Fitting a minibinder to a Helicobacter Sel1 repeat protein

The site on this Sel1 repeat family protein from Helicobacter poses a mixed chemical problem. Its helices present leucine, tyrosine and phenylalanine side chains among several lysines, so a binder must cover a greasy surface while accommodating the positive charges around it.

Target sequence: MGNFLSKVFLVTLVIVLSGCKGKVENLKEALSKYQDRNFKEALFYFERACLEGQIYACQMTASLYLNGKAGSKSKAKSLKALEYACQWGDTSSCKITYHSYNTLALSPLANKMLEYGCQGGESELCSQLALNLYKNKNFKSSLETANKACYGGSLKGCHFYLALAQKYNPDPLKIKAIEIQIQKLIPQKKI

Starting binder, 63 residues: MRIRELFREFARRSGSEVDEDDEELVEWLARKGSISARVALEMMLREFLSERDRREMLRAVRR

Structure prediction before any mutation:
Amino acid sequence: MGNFLSKVFLVTLVIVLSGCKGKVENLKEALSKYQDRNFKEALFYFERACLEGQIYACQMTASLYLNGKAGSKSKAKSLKALEYACQWGDTSSCKITYHSYNTLALSPLANKMLEYGCQGGESELCSQLALNLYKNKNFKSSLETANKACYGGSLKGCHFYLALAQKYNPDPLKIKAIEIQIQKLIPQKKI
Amino acid sequence: MRIRELFREFARRSGSEVDEDDEELVEWLARKGSISARVALEMMLREFLSERDRREMLRAVRR
Repeated sequence: MGNFLSKVFLVTLVIVLSGCKGKVENLKEALSKYQDRNFKEALFYFERACLEGQIYACQMTASLYLNGKAGSKSKAKSLKALEYACQWGDTSSCKITYHSYNTLALSPLANKMLEYGCQGGESELCSQLALNLYKNKNFKSSLETANKACYGGSLKGCHFYLALAQKYNPDPLKIKAIEIQIQKLIPQKKI
Repeated sequence: MRIRELFREFARRSGSEVDEDDEELVEWLARKGSISARVALEMMLREFLSERDRREMLRAVRR
């Protein structure tokens, strides 16, 4: 079980993981084309790398569609790239896409951005998701999501969670714990 | 006009589907009057009402 066998096992594992080789190649090509200022071809490869899960490629795609350097300016395509970034865990992109889709009344897409954003730890998106879960009568998940929002640092999430707890399950110990968390989140004024 | 009836009317005017559970929660939050109840109420109203109707509803709740 020496160093040689460990290296053989590692090489075997890398070969199995090399099934993602196409994803790495698209990002590498995009970066090469971008460095050469060939923005049209860079965009082509960034778009593919974005679809394959590369958050940075999604951000670059969105930037190139927004600034028009690749010869095609499109706010809609920029937003779509940020939607993929959100799906892959970029919670900042989740906030942007949620607000845009919500403004456009694209409720299924907007709610999906909330789900991704909350899953990624964005507590204000958790707060909104908890409210949407309540509206859809998914009360157990609403409470769990409001709890996550509250203890993740959302003051709105804490207020919503406390109100629901007081109405539907007034456990004094839980209510006290939520009130303590609220006090931690309220900006402290000098006494 | 009762808070529940006002909410139902504004929701209907906004084209929002609300049910008895939504109306009961909105009424309960309005009567509770705590800081947390007021924040939760605003969150609910934002989801069901236009901005103008939400503001009008919040004014009515204060009275």

Initially, the binder's third helix lays A40, M43 and M44 across target L131, Y134 and F160. Binder D19, D22, E24 and E47 form salt bridges with target lysines.

Structures and outcomes here are computed rather than measured, with each effect found by comparing how predicted interfaces score. Every variant is built on the best design so far, called the reference. Residues belong to the binder unless marked as the target's.

Variant 1. E24Y with S34I scores far below the reference. E24 pairs with target K167, while S34 only grazes target Q166. The variant has no reliable predicted placement, so the loss of that charge pair is a plausible but unproven cause.

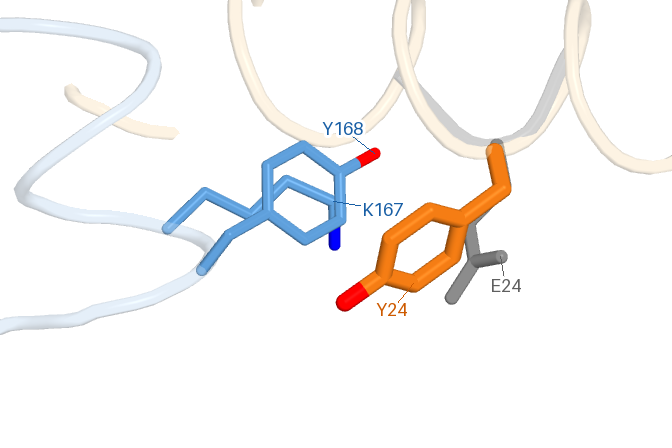
E24Y overlaid on the earlier pose near target K167 and Y168, with the old side chain gray, the new one orange and target residues blue. Dashes in these pictures mark polar contacts in a single prediction; the discussion ignores those that don't recur across predictions.

Variant 2. L25F, A40K and F48I together score far below the reference. Beforehand, L25 rests against target Y134, L164 and K167, A40 against target F160, and F48 against target K135. The new arrangement is uncertain, but a long, charged lysine may fit poorly where alanine meets an aromatic ring.

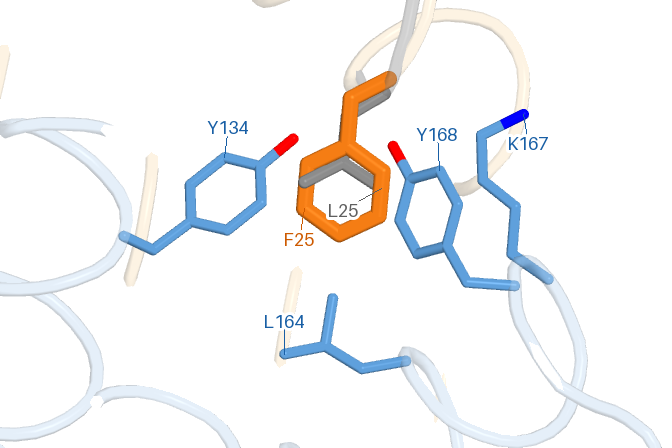
L25F overlaid on the earlier pose, with target Y134, L164, K167 and Y168.

Variant 3. Combining D19T, E24Y and E47V gives a design that scores far below the reference. The three acids it replaces form salt bridges with target K137, K167 and K135, respectively. No convincing complex emerges, perhaps because so much complementary charge disappears at once.

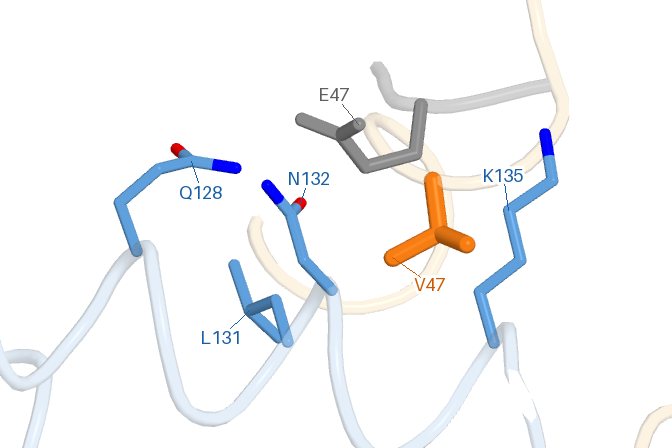
E47V beside target Q128, L131, N132 and K135.

Variant 4. With D19A, E24F and S36V, the binder scores far below the reference. Two acidic partners of target lysines are removed, and valine lacks the hydroxyl that lets S36 hydrogen-bond to target H159. Any of these losses could explain why its placement becomes unreliable.

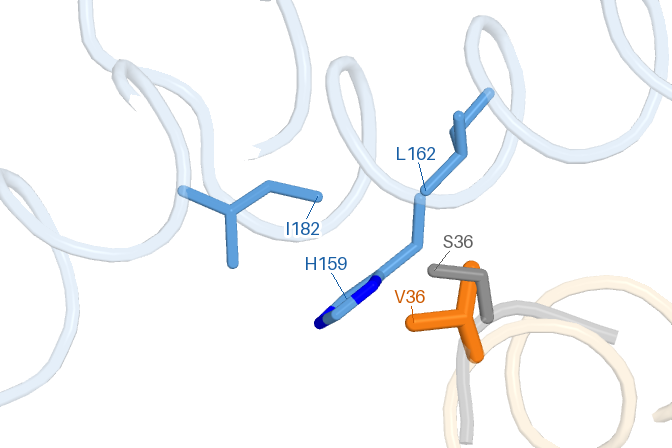
S36V overlaid on the earlier pose, with target H159, L162 and I182.

Variant 5. D22W, S36Y and M43K score far below the reference. They remove a salt bridge to target K137, enlarge the serine beside target H159, and put charge where methionine meets target K156 and F160. Crowding and repulsion are reasonable guesses, though the new contacts cannot be trusted.

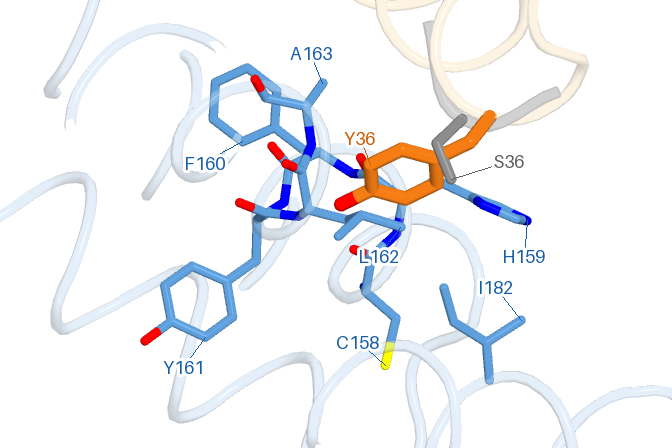
S36Y overlaid on the earlier pose, near target H159, F160, L162 and A163.

Variant 6. I35E, M44I and R54V score above the reference, and all three are carried forward. Position 44 trades contact with target L131 and Y134 for target F160, whose ring may suit a compact, branched hydrophobe. Position 35 loses its light touch on target H159, and position 54 has no lasting contact in either form. Elsewhere, E24 gains packing against target K167 and E47 a backbone hydrogen bond with target K135, while S36, V39 and A40 lose some packing. No single substitution can take the credit.

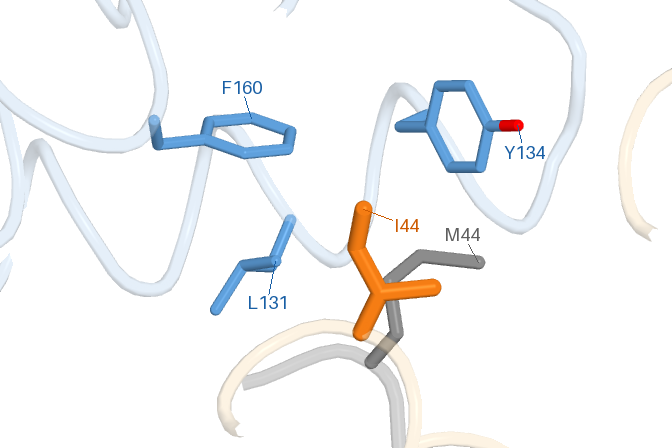
M44I beside target L131, Y134 and F160.

Variant 7. L6T with E56R scores about level with the reference and is not kept. These positions, in the first and fourth helices, hold no steady contact with the target before or after, which fits the outcome.

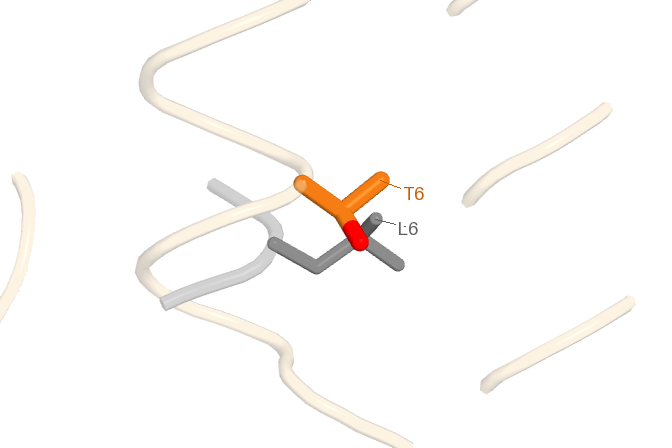
L6T, with no target residue near enough to draw.

Variant 8. The set D21S, L25R and E47P scores far below the reference. D21 only skims the target, but arginine at 25 brings positive charge toward target K167. Proline removes the side chain that hydrogen-bonds to target Q128 and may distort the third helix. Without a dependable structure, these explanations remain inferences.

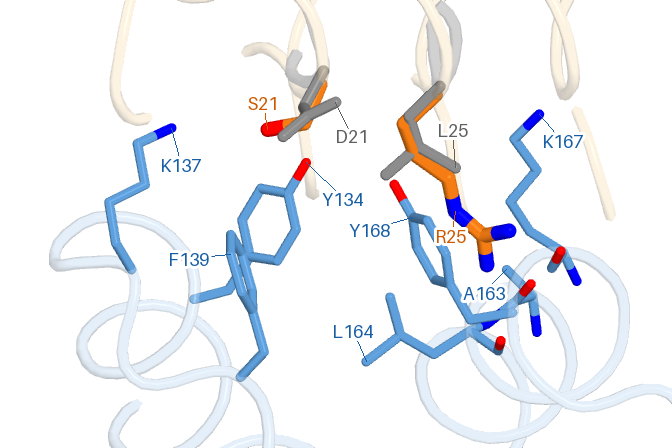
L25R and D21S overlaid on the earlier pose, near target Y134, K137, K167 and Y168.

Variant 9. K32H, V39Y and E47Y together score far below the reference. K32 is marginal to the interface, whereas V39 leans on target H159 and E47 engages target Q128, L131 and K135. Two bulky tyrosines may not fit there, and the prediction finds no clear docking position.

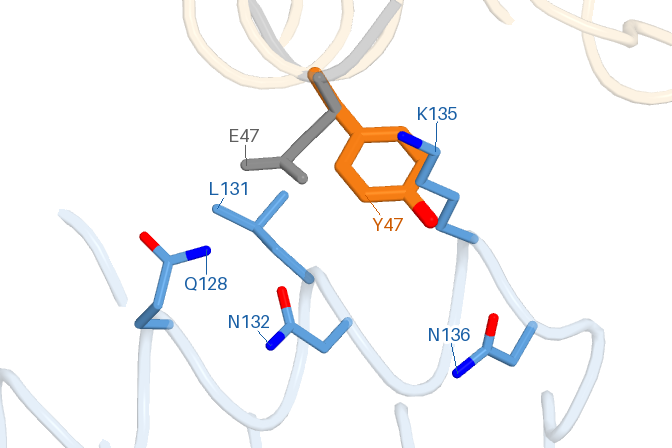
E47Y overlaid on the earlier pose, near target Q128, L131 and K135.

Variant 10. A binder carrying D19S, K32P and I44V scores below the reference. Valine still meets target F160, but both 19 and 22 lose their salt bridges to target K137. Position 32 no longer brushes target Q166, and L25 and S36 shed some packing, although D21 gains contact with target F139. Weaker charge pairing and a proline in the second helix are both possible causes.

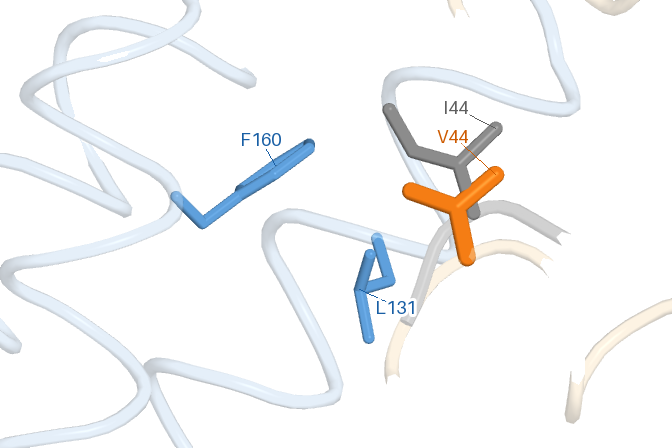
I44V beside target L131 and F160.

Variant 11. L25A with S34T scores far above the reference, and this design takes its place. Leucine presses against target Y134, K167 and Y168, which alanine only brushes, while the loop threonine just reaches target Q166. E24 loses its packing against target K167, but E35, S36 and A40 settle onto target H159, L162 and F160, respectively. Less bulk on the second helix may let the third seat better, although the two substitutions are not tested separately.

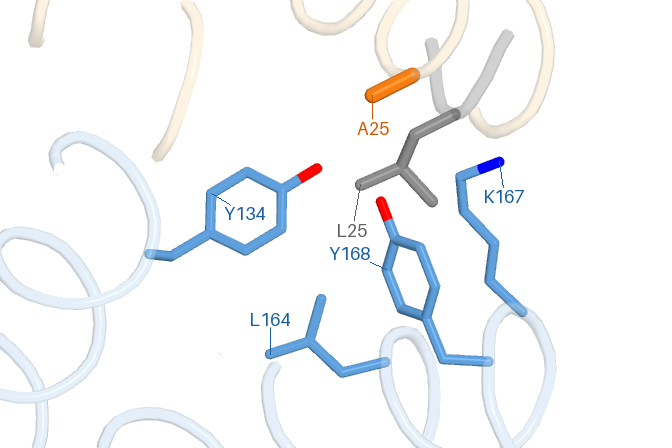
L25A beside target Y134, L164, K167 and Y168.

Variant 12. R13E and R63Q leave the score essentially unchanged, so the reference stays. Neither position engages the target before or after. Making the binder more negative away from the interface appears insufficient, even against a lysine-rich site.

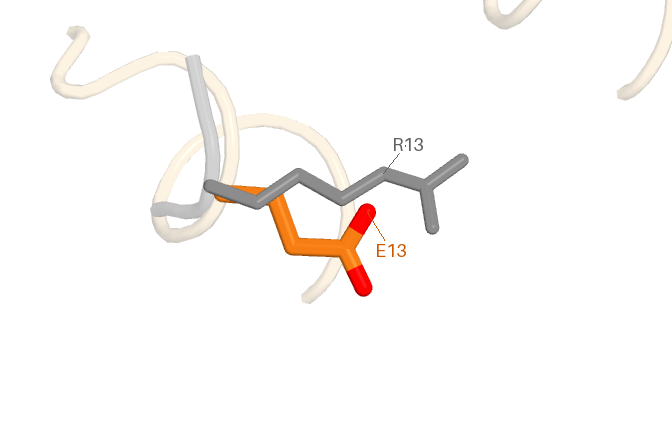
R13E, with no target residue close enough to show.

Variant 13. M43W paired with R62E scores far below the reference. M43 nestles among target L131, K156 and F160, whereas R62 has no stable contact. The complex becomes uncertain, most plausibly because a rigid indole cannot fit the space that flexible methionine fills.

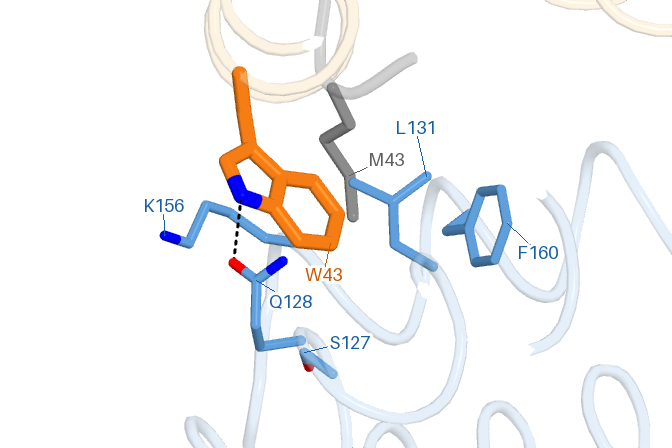
M43W among target S127, Q128, L131, K156 and F160.

Variant 14. With V39W and M43Q, the design scores far below the reference. Tryptophan adds bulk where valine meets target H159, and glutamine puts a polar amide into methionine's largely nonpolar niche. Either could be disruptive, and there is no credible new structure to distinguish them.

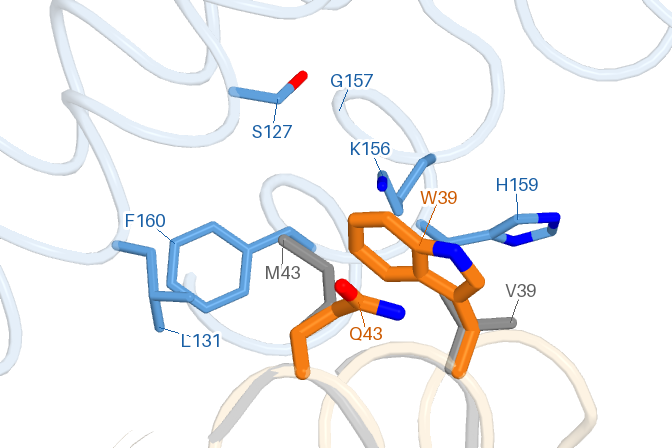
M43Q and V39W overlaid on the earlier pose, near target L131, K156, H159 and F160.

Variant 15. W28F, V39F and I44F score far below the reference. W28 lies along target Q166 and K167, V39 against target H159, and I44 now against target Y134 and F160. All three stay hydrophobic, yet the binder finds no reliable seat, suggesting that shape matters as well as greasiness.

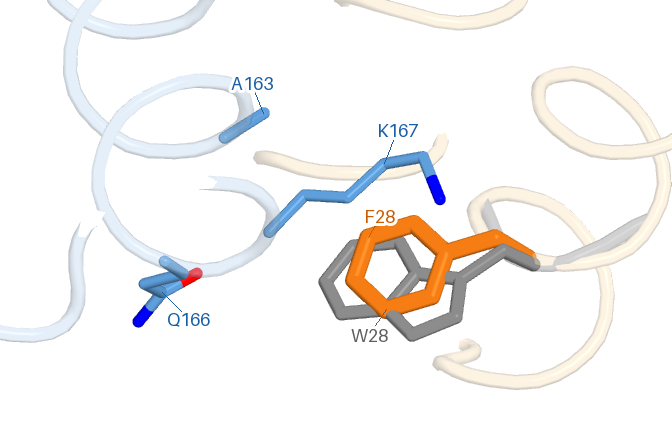
W28F overlaid on the earlier pose, with target A163, Q166 and K167.

Variant 16. The pair S36N and M43K scores far below the reference. Asparagine can hydrogen-bond but may be too large to copy serine's fit against target H159 and L162, and lysine again brings like charge toward target K156. The resulting contacts are unresolved, so neither can be singled out.

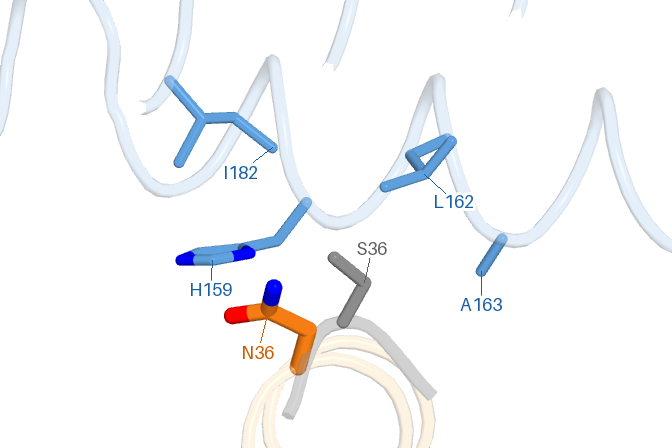
S36N overlaid on the earlier pose, with target H159, L162, A163 and I182.

Variant 17. R13E, D21E and D53F score above the reference and are kept. D21 only grazes target K137, whereas glutamate, one methylene longer, lies against target F139. Positions 13 and 53 make no steady contact before or after. The extra reach at 21 is the likeliest explanation, especially as R13E brings no evident gain in variant 12, but it is not isolated.

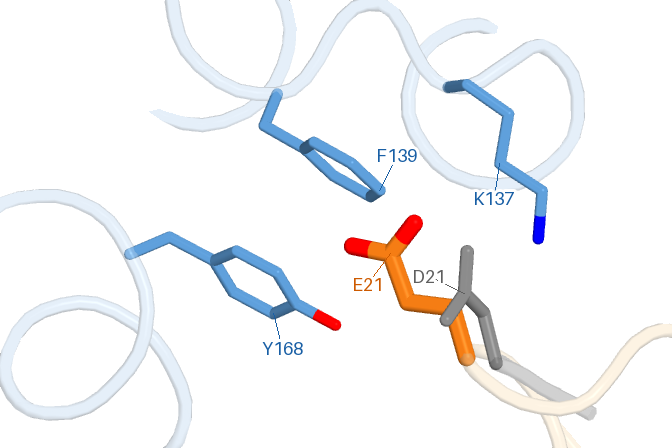
D21E beside target K137, F139 and Y168.

Variant 17 is the best design overall. It carries R13E, D21E, L25A, S34T, I35E, M44I, D53F and R54V, scores far above the start, and has a confidently predicted interface.

Final sequence: MRIRELFREFARESGSEVDEEDEEAVEWLARKGTESARVALEMILREFLSERFVREMLRAVRR

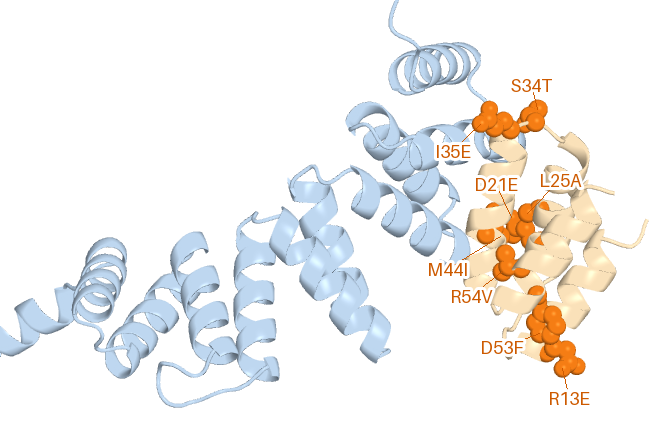
The final complex, with the target pale blue, the binder pale orange and side chains that differ from the start as orange spheres.

Against this target, the predictions favor a third helix with modestly sized nonpolar side chains: V39 on target H159, and A40, M43 and I44 around target F160, extending to target L131 and Y134. Hydrogen bonds flank this patch, from S36 to target H159 and from E47 to target Q128 and K135. At the rim, they favor acids, with D19 and D22 facing target K137 and E24 facing target K167, while W28 and F48 lie against target K167 and K135. A small residue at 25 and a glutamate at 21 that reaches target F139 both accompany gains.

The predictions disfavor variants that strip the rim acids, put aromatic rings at 39, enlarge S36, introduce helical prolines, or replace M43 with a charged, polar or bulkier residue. Because these substitutions arrive in groups, the overall pattern is better supported than a verdict on any one of them.